# A nanobody against the helical face of a MarR family regulator

A proline set within a helix, its ring offering a small nonpolar surface, marked the binding site on this target, a bacterial MarR family transcriptional regulator. All structures and effects on binding came from computational prediction of the interface, and none was measured.

Target sequence: MAEICIKRIYEAAEPDDGFRVLVDRLWPRGISKSRAALADWWKDIAPSPELRTWFGHKAEHFAEFAEKYRVELSTGTAGPTHMVTVAEHLKAGENITLLYGAKDPEINHARVLREWMYAMMDK

Starting nanobody: QLQLVESGGGLVQAGGSLRLSCTASGSYKWMGWFRQGPGKEREFVASIFVGSGSTYYVDSVKGRFTISRDNAKNTLYLQMNSLKSEDTAVYYCAALAFVAGDFVFHWGKGTRVTVSS

Backbone model:
């Protein structure tokens, strides 16, 4: 069954990545468009600039960051609108890979976003 | 065919109340109210997750507005109390619907709310 995956954008693109989408607001440093191999760039689903700055990638802030980011996702149209695309790819048997630039694989917004998307689908 | 039909808009004095309705067909996962004031961008007002019942509000309406849903009538409501002139806007219903195994996001046409002093 197709899945919503998360992957650091600096890792090599693979066929099983399926629909590759960048979920950062800013383009990650040191990667070309050809290397990124994106299907799309969803800037509007990324945490607000204010929330990102407040978080500062500090582990002790992650629980509160995650809660605030879930509020941002739930109080706008970006999440619900992009779910149309997510559901289309999953129904077609294609994975969707959320790409992010942050180096910590456990403490990043893509992880929160994936959980939020599954909750929207009641999974 | 899916349709979102808003009603309940009108002219009301500051401090008054209105209840907006959004009647829809089909199954939904998420529904929301948005508004667009004169010369402003469309902004989020309130949302509800149909499965869990969780609700969210923009800070400026917390304690004054209540979003709710009547499952039997498939109708979304926005109860607006203690209205202020700043609440003057066209209010739009939005929904993420589930139709024939696919998700569809769509907007209503809007209902005008005018709050006079």
């Amino acid at each position: 069954m197709a899945e919503i995956c998360i992957k650091r954008i600096y890792e090599a693109a693979e066929p099983d990545d399926g629909f590759r989408v960048l979920v950062d607001r800013l383009w990650p440093r040191g990667i070309s468009k050809s290397r990124a191999a994106l299907a799309d760039w969803w800037k509007d689903i990324a945490p607000s600039p204010e929330l990102r700055t407040w978080f500062g990638h500090k582990a002790e802030h992650f629980a509160e960051f995650a809660e605030k980011y879930r509020v941002e996702l739930s109080t706008g149209t970006a999440g619900p609108t992009h779910m149309v695309t997510v559901a289309e790819h999953l129904k077609a048997g294609e994975n969707i890979t959320l790409l992010y630039g942050a180096k910590d694989p456990e403490i990043n917004h893509a992880r929160v976003l994936r959980e939020w998307m599954y909750a929207m689908m009641d999974k | 065919q899916l349709q979102l039909v808003e009603s309940g808009g009108g002219l009301v004095q500051a401090g008054g109340s209105l209840r907006l309705s959004c009647t829809a067909s089909g199954s939904y996962k998420w529904m929301g109210w948005f508004r667009q004031g004169p010369g402003k961008e469309r902004e989020f007002v309130a949302s509800i997750f149909v499965g869990s019942g969780s609700t969210y509000y923009v800070d400026s309406v917390k304690g004054r507005f209540t979003i709710s849903r009547d499952n039997a009538k498939n109708t979304l409501y926005l109860q607006m109390n203690s209205l202020k002139s700043e609440d003057t806007a066209v209010y739009y219903c939005a929904a993420l619907a589930f139709v024939a195994g696919d998700f569809v996001f769509h907007w209503g046409k809007g209902t005008r709310v005018t709050v006079s002093s």

Numbering ran sequentially along each chain, without an antibody scheme. At the start, binder residues W30, L96 and F105 surrounded that proline, target P80. Binder F34, F44, F49, Y56 and W107 lined the target's V71 to T77 stretch, while binder F103 lay against target V84, A87 and M121. Salt bridges joined binder K29 to target D122 and binder D102 to target K91. Each step mutated the reference, meaning the best binder so far, and was compared with it.

## The target surface from V71 to K91

In step 1, D102N with F105S ranked far lower than the starting design. Both positions lay in CDR3, where D102 had paired with target K91 and F105 had covered target T77 and P80. The variant could not be placed reliably, and the loss of the charge could not be separated from that of the ring.

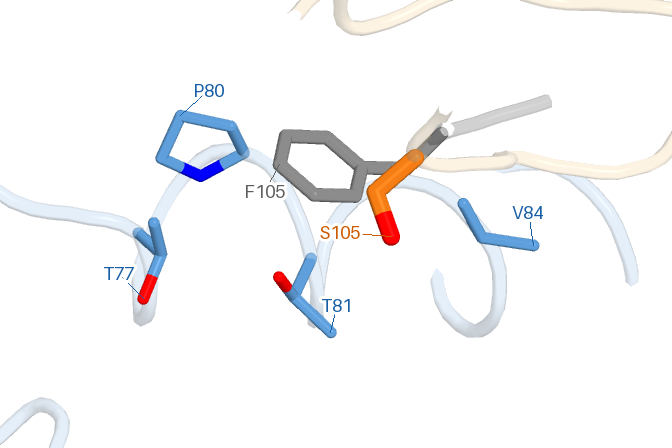
F105S overlaid on the earlier pose, with the old side chain gray, the new one orange and target T77, P80, T81 and V84 blue. Only one of the repeated predictions is pictured each time, with dashes for its possible hydrogen bonds; the discussion ignores those that don't recur across predictions.

Y56E, in step 2, was predicted to be strongly deleterious. On the strand leaving CDR2, Y56 had rested against target V71, S74 and T75. Glutamate gave no dependable binding geometry, perhaps because a charged group was a poor substitute for a broad ring on this uncharged patch.

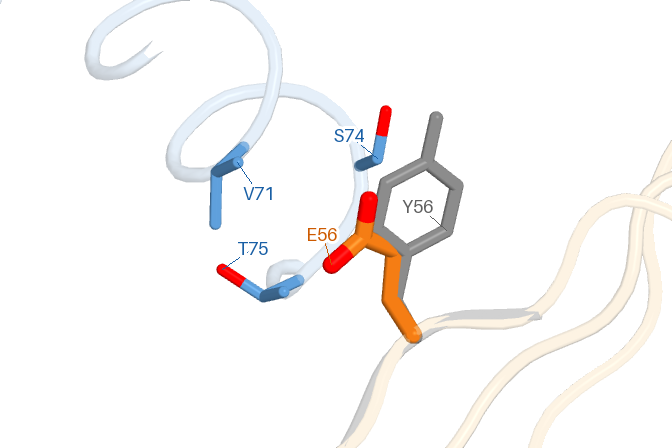
Y56E superimposed on the earlier pose beside target V71, S74 and T75.

Step 3 tried Y56T, and predicted affinity again fell sharply. This variant also lacked a reliable placement. Since threonine is neutral and short, the likelier common cause was loss of the tyrosine's coverage of target V71, S74 and T75.

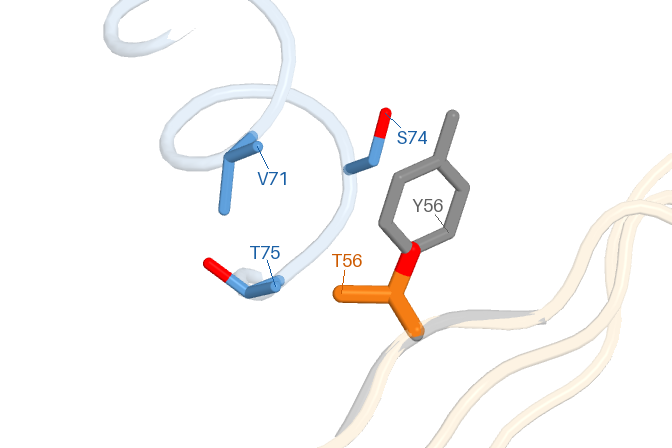
Y56T overlaid on the earlier pose near target V71, S74 and T75.

## The CDR2 side, opposite target S74

Step 4 combined F49I with F98L and was far superior by the score, becoming the reference. In CDR2, F49 had touched target S74, W116 and M120, whereas I49 met only M120. Position 98, in CDR3, made no lasting target contact in either form. Binder F103 gained target M83, and binder L96 lost target M120. A smaller residue at 49 may have let the binder settle differently, but neither mutation was tested alone.

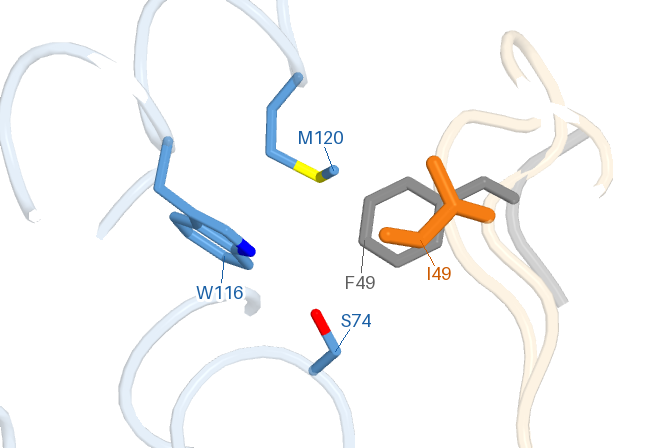
F49I with target S74, W116 and M120.

Predicted affinity rose with S47A and I49L in step 5, and both were carried forward. S47 had hydrogen-bonded to the backbone of target S74, and I49 had leaned on target M120; A47 and L49 each merely grazed S74. These thinner contacts did not explain the gain, although they suggested that the hydrogen bond was dispensable.

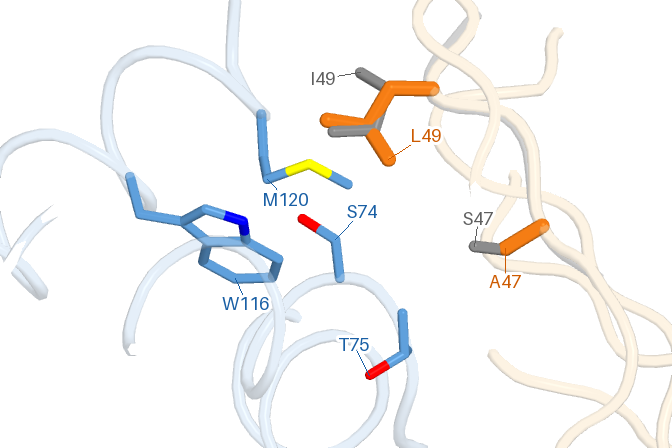
I49L and S47A with target S74, T75, W116 and M120.

Y56N with L96W, step 6, ranked far below the new reference. Y56 had covered its usual patch and CDR3 residue L96 had fitted against target P80 and M83, but the variant had no trustworthy pose. Losing the tyrosine, crowding the proline with a bulky indole, or both could have been responsible.

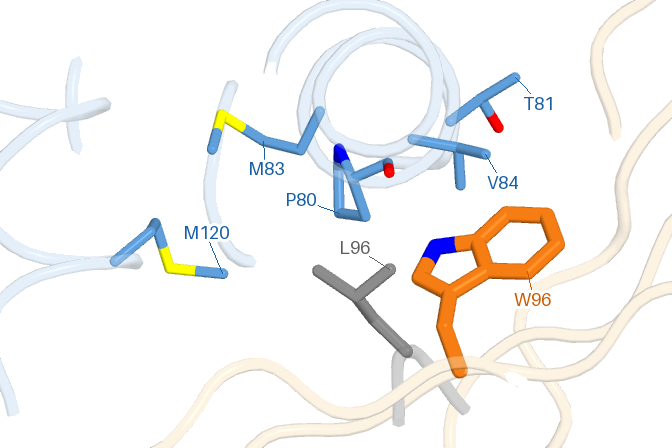
L96W among target P80, T81, M83, V84 and M120.

## CDR3 and the neighbouring contacts

Step 7 paired G101A with F105L and was far inferior by the score. F105 had spanned target T77, P80 and T81, while leucine kept only the last two. Position 101 exchanged a faint touch on target K91 for one on A87. Target K91 gained a hydrogen bond from the binder's A100 backbone and packing from D102, evidently without making up the loss.

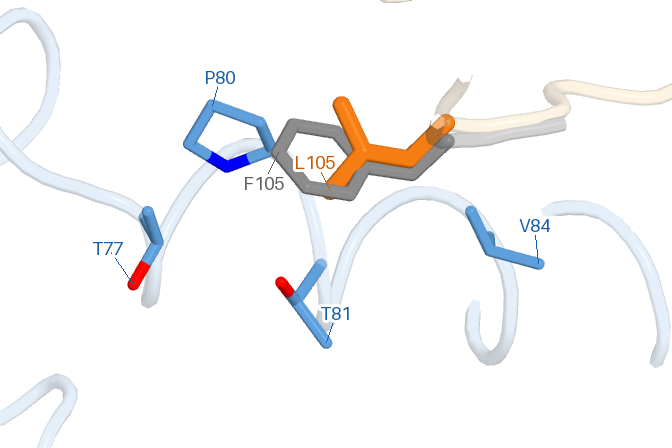
F105L with target T77, P80, T81 and V84.

For Y56R with F103L, in step 8, predicted affinity fell steeply. F103 had occupied a nonpolar patch formed by target M83, V84, A87 and M121. With both this ring and that of Y56 gone, no reliable complex emerged, though the earlier results at 56 suggested that losing tyrosine could have sufficed.

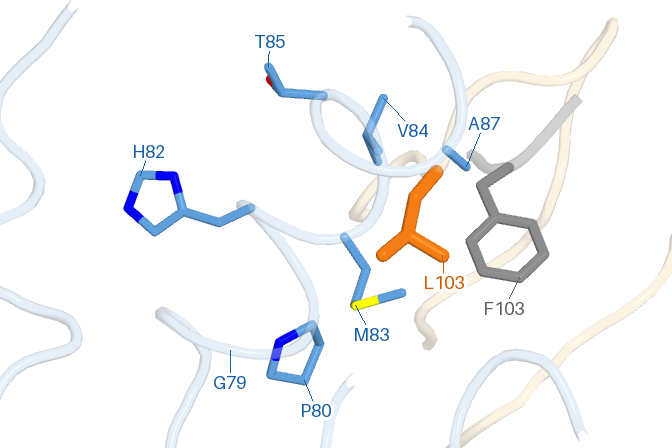
F103L superimposed on the earlier pose near target P80, M83, V84 and A87.

In step 9, V99S with F103L ranked lower. Neither residue at 99 held a consistent target contact. L103 retained target M83 and A87 but lost V84 and M121, so incomplete filling of the patch was a plausible cause, although V99S may have contributed.

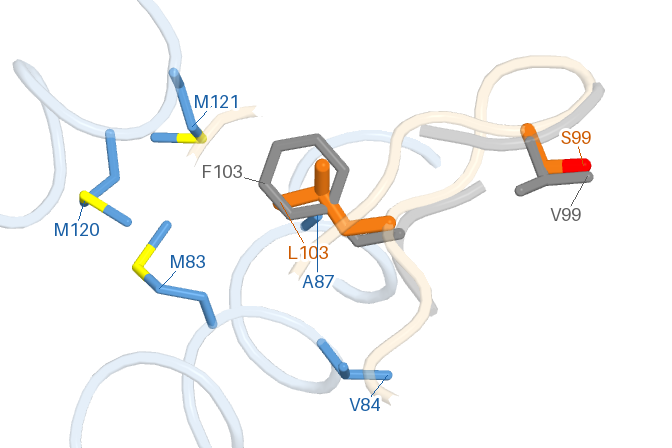
F103L and V99S with target M83, V84, A87, M120 and M121.

L49I alone, step 10, was predicted to be neutral and was not kept. Isoleucine sat against target M120 where leucine had brushed S74, and binder F105 lost target T81. The two isomers seemed interchangeable here, which pointed to S47A as the likelier source of the gain in step 5.

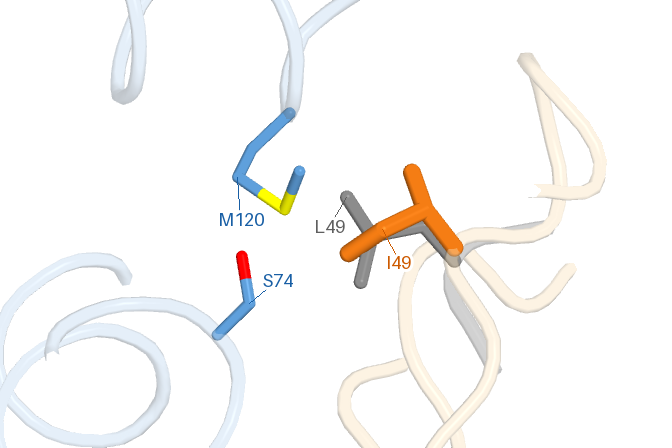
L49I beside target S74 and M120.

Step 11 introduced Y56R and D102K, together predicted to be strongly deleterious. Besides removing the tyrosine from target V71, S74 and T75, it replaced the acidic partner of target K91 with a like charge. Repulsion was plausible, but the pose was too uncertain to show it.

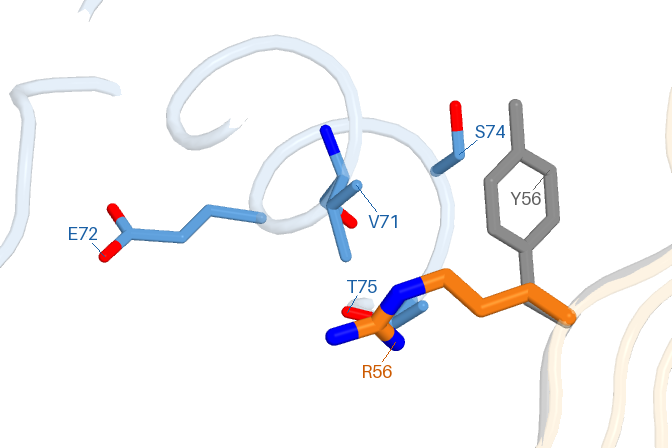
Y56R overlaid on the earlier pose near target V71, E72, S74 and T75.

On its own in step 12, F105L ranked far lower. As in step 7, leucine held target P80 and T81 but lost T77, while binder A100 and D102 made the same gains at target K91. F105L was thus enough for a large drop without G101A, probably because leucine lacked the reach and flat face of the ring.

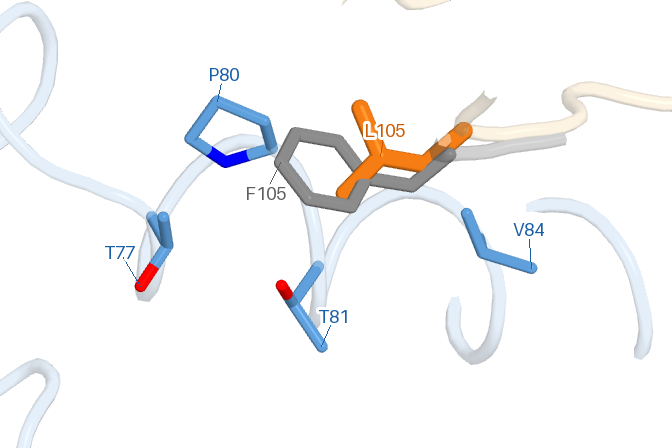
F105L against target T77, P80, T81 and V84.

Step 13, K29I with F103L, left predicted affinity about level, and the reference stood. In CDR1, K29 gave up its salt bridge to target D122, and I29 instead lay against target M120. L103 again reached only target M83 and A87. The new nonpolar contact may have offset the smaller side chain at 103, or F103L may itself have cost little.

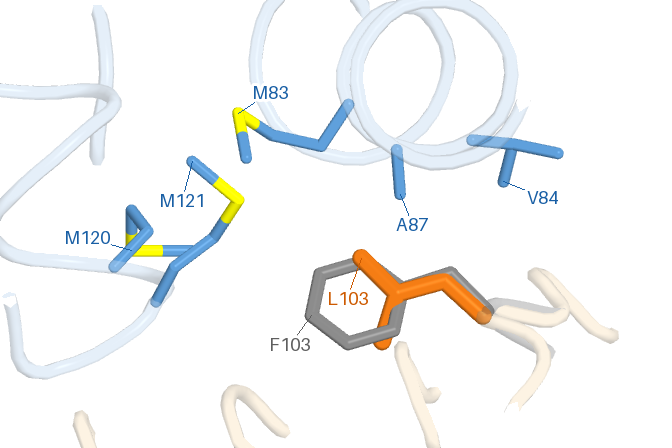
F103L facing target M83, V84, A87, M120 and M121.

L49I with A100G ranked alongside the reference in step 14 and was not retained. I49 again found target M120 in place of leucine's light touch on S74. Alanine and glycine at 100 both only skimmed target K91, suggesting that the methyl group did little.

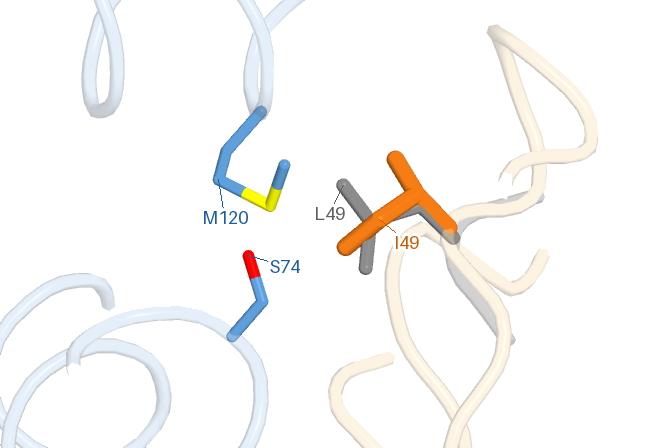
L49I with target S74 and M120.

In step 15, L96G with F103H was far inferior by the score. L96 had covered target P80 and M83, and F103 the adjoining patch out to M121. The variant could not be positioned with confidence. Deleting one side chain and making the other more polar probably stripped away too much hydrophobic surface.

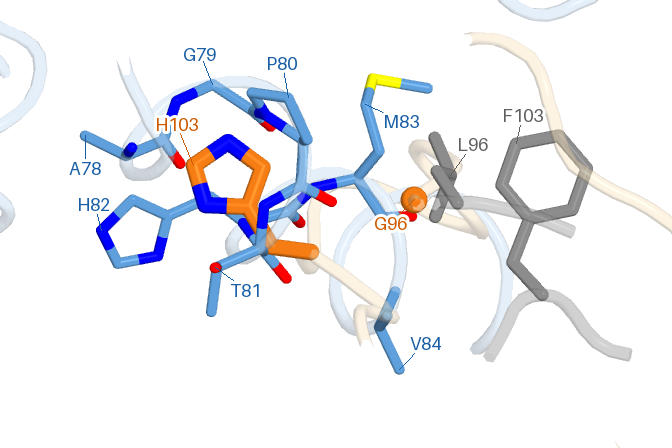
F103H and L96G overlaid on the earlier pose near target P80, T81, M83 and V84.

## The CDR1 side

Y28I, in step 16, was predicted to be beneficial and entered the reference. Neither side chain at 28 engaged the target steadily, although binder L49 now sat more fully against target S74. The effect may have been indirect, through the shape of CDR1, but the contacts left it largely unexplained.

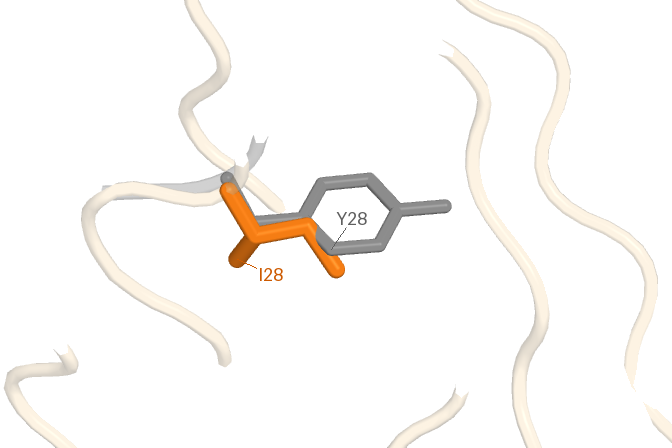
Y28I, with no target residue near enough to be drawn.

Step 17 brought W30F and F103L, and predicted affinity fell sharply. W30 had hydrogen-bonded to the backbone of target S74 and rested on P80; phenylalanine, lacking the indole NH, kept only P80. L103 retained target M83 and A87 but lost M120 and M121. Binder L96 also came away from target P80 and M83, and binder F105 from target T77, suggesting that the pair loosened the wider interface.

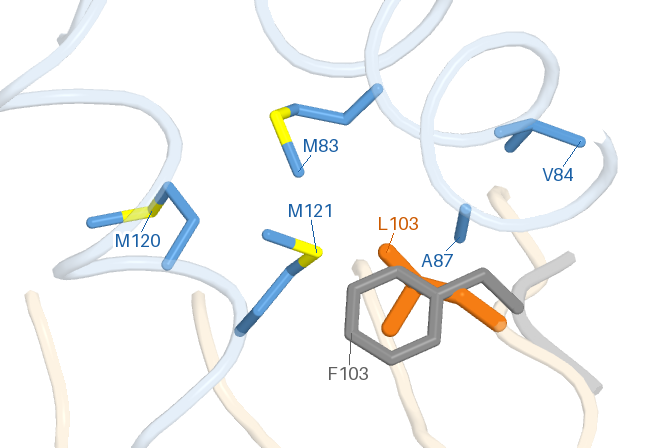
F103L beside target M83, V84, A87, M120 and M121.

## The interface as a whole

The best design was that of step 16, which differed from the start by Y28I, S47A, F49L and F98L. It ranked far higher than the start, and its interface was predicted with confidence.

Final sequence: QLQLVESGGGLVQAGGSLRLSCTASGSIKWMGWFRQGPGKEREFVAAILVGSGSTYYVDSVKGRFTISRDNAKNTLYLQMNSLKSEDTAVYYCAALALVAGDFVFHWGKGTRVTVSS

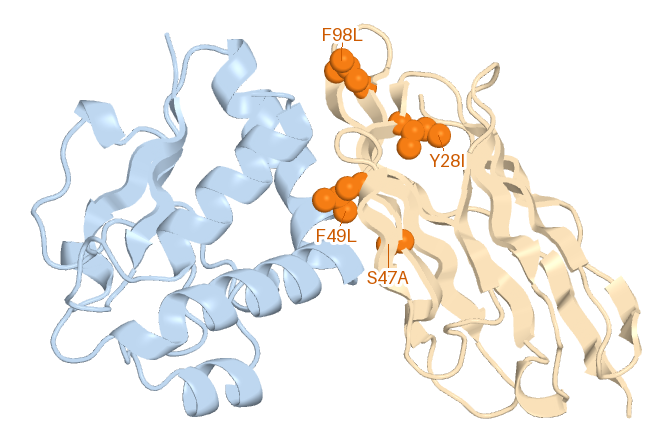
The final complex, with the target pale blue, the binder pale orange and side chains that differ from the start as orange spheres.

The predictions favored a binder with broad aromatic coverage of the target's helices: Y56 on target V71, S74 and T75, and F105 across target T77, P80 and T81. Paired mutations gave less direct support to tryptophan at 30 for the bond to target S74, leucine at 96 against target P80 and M83, and phenylalanine at 103 among the target's methionines. Binder K29 and D102 supplied complementary charges, though neither salt bridge was shown to be essential.

The higher-ranking binders carried alanine at 47, leucine or isoleucine at 49, and isoleucine at 28. The changes to avoid, by these predictions, were polar or charged replacements for the Y56 ring, a smaller residue at 105, and trimming 103 together with 30 or 96.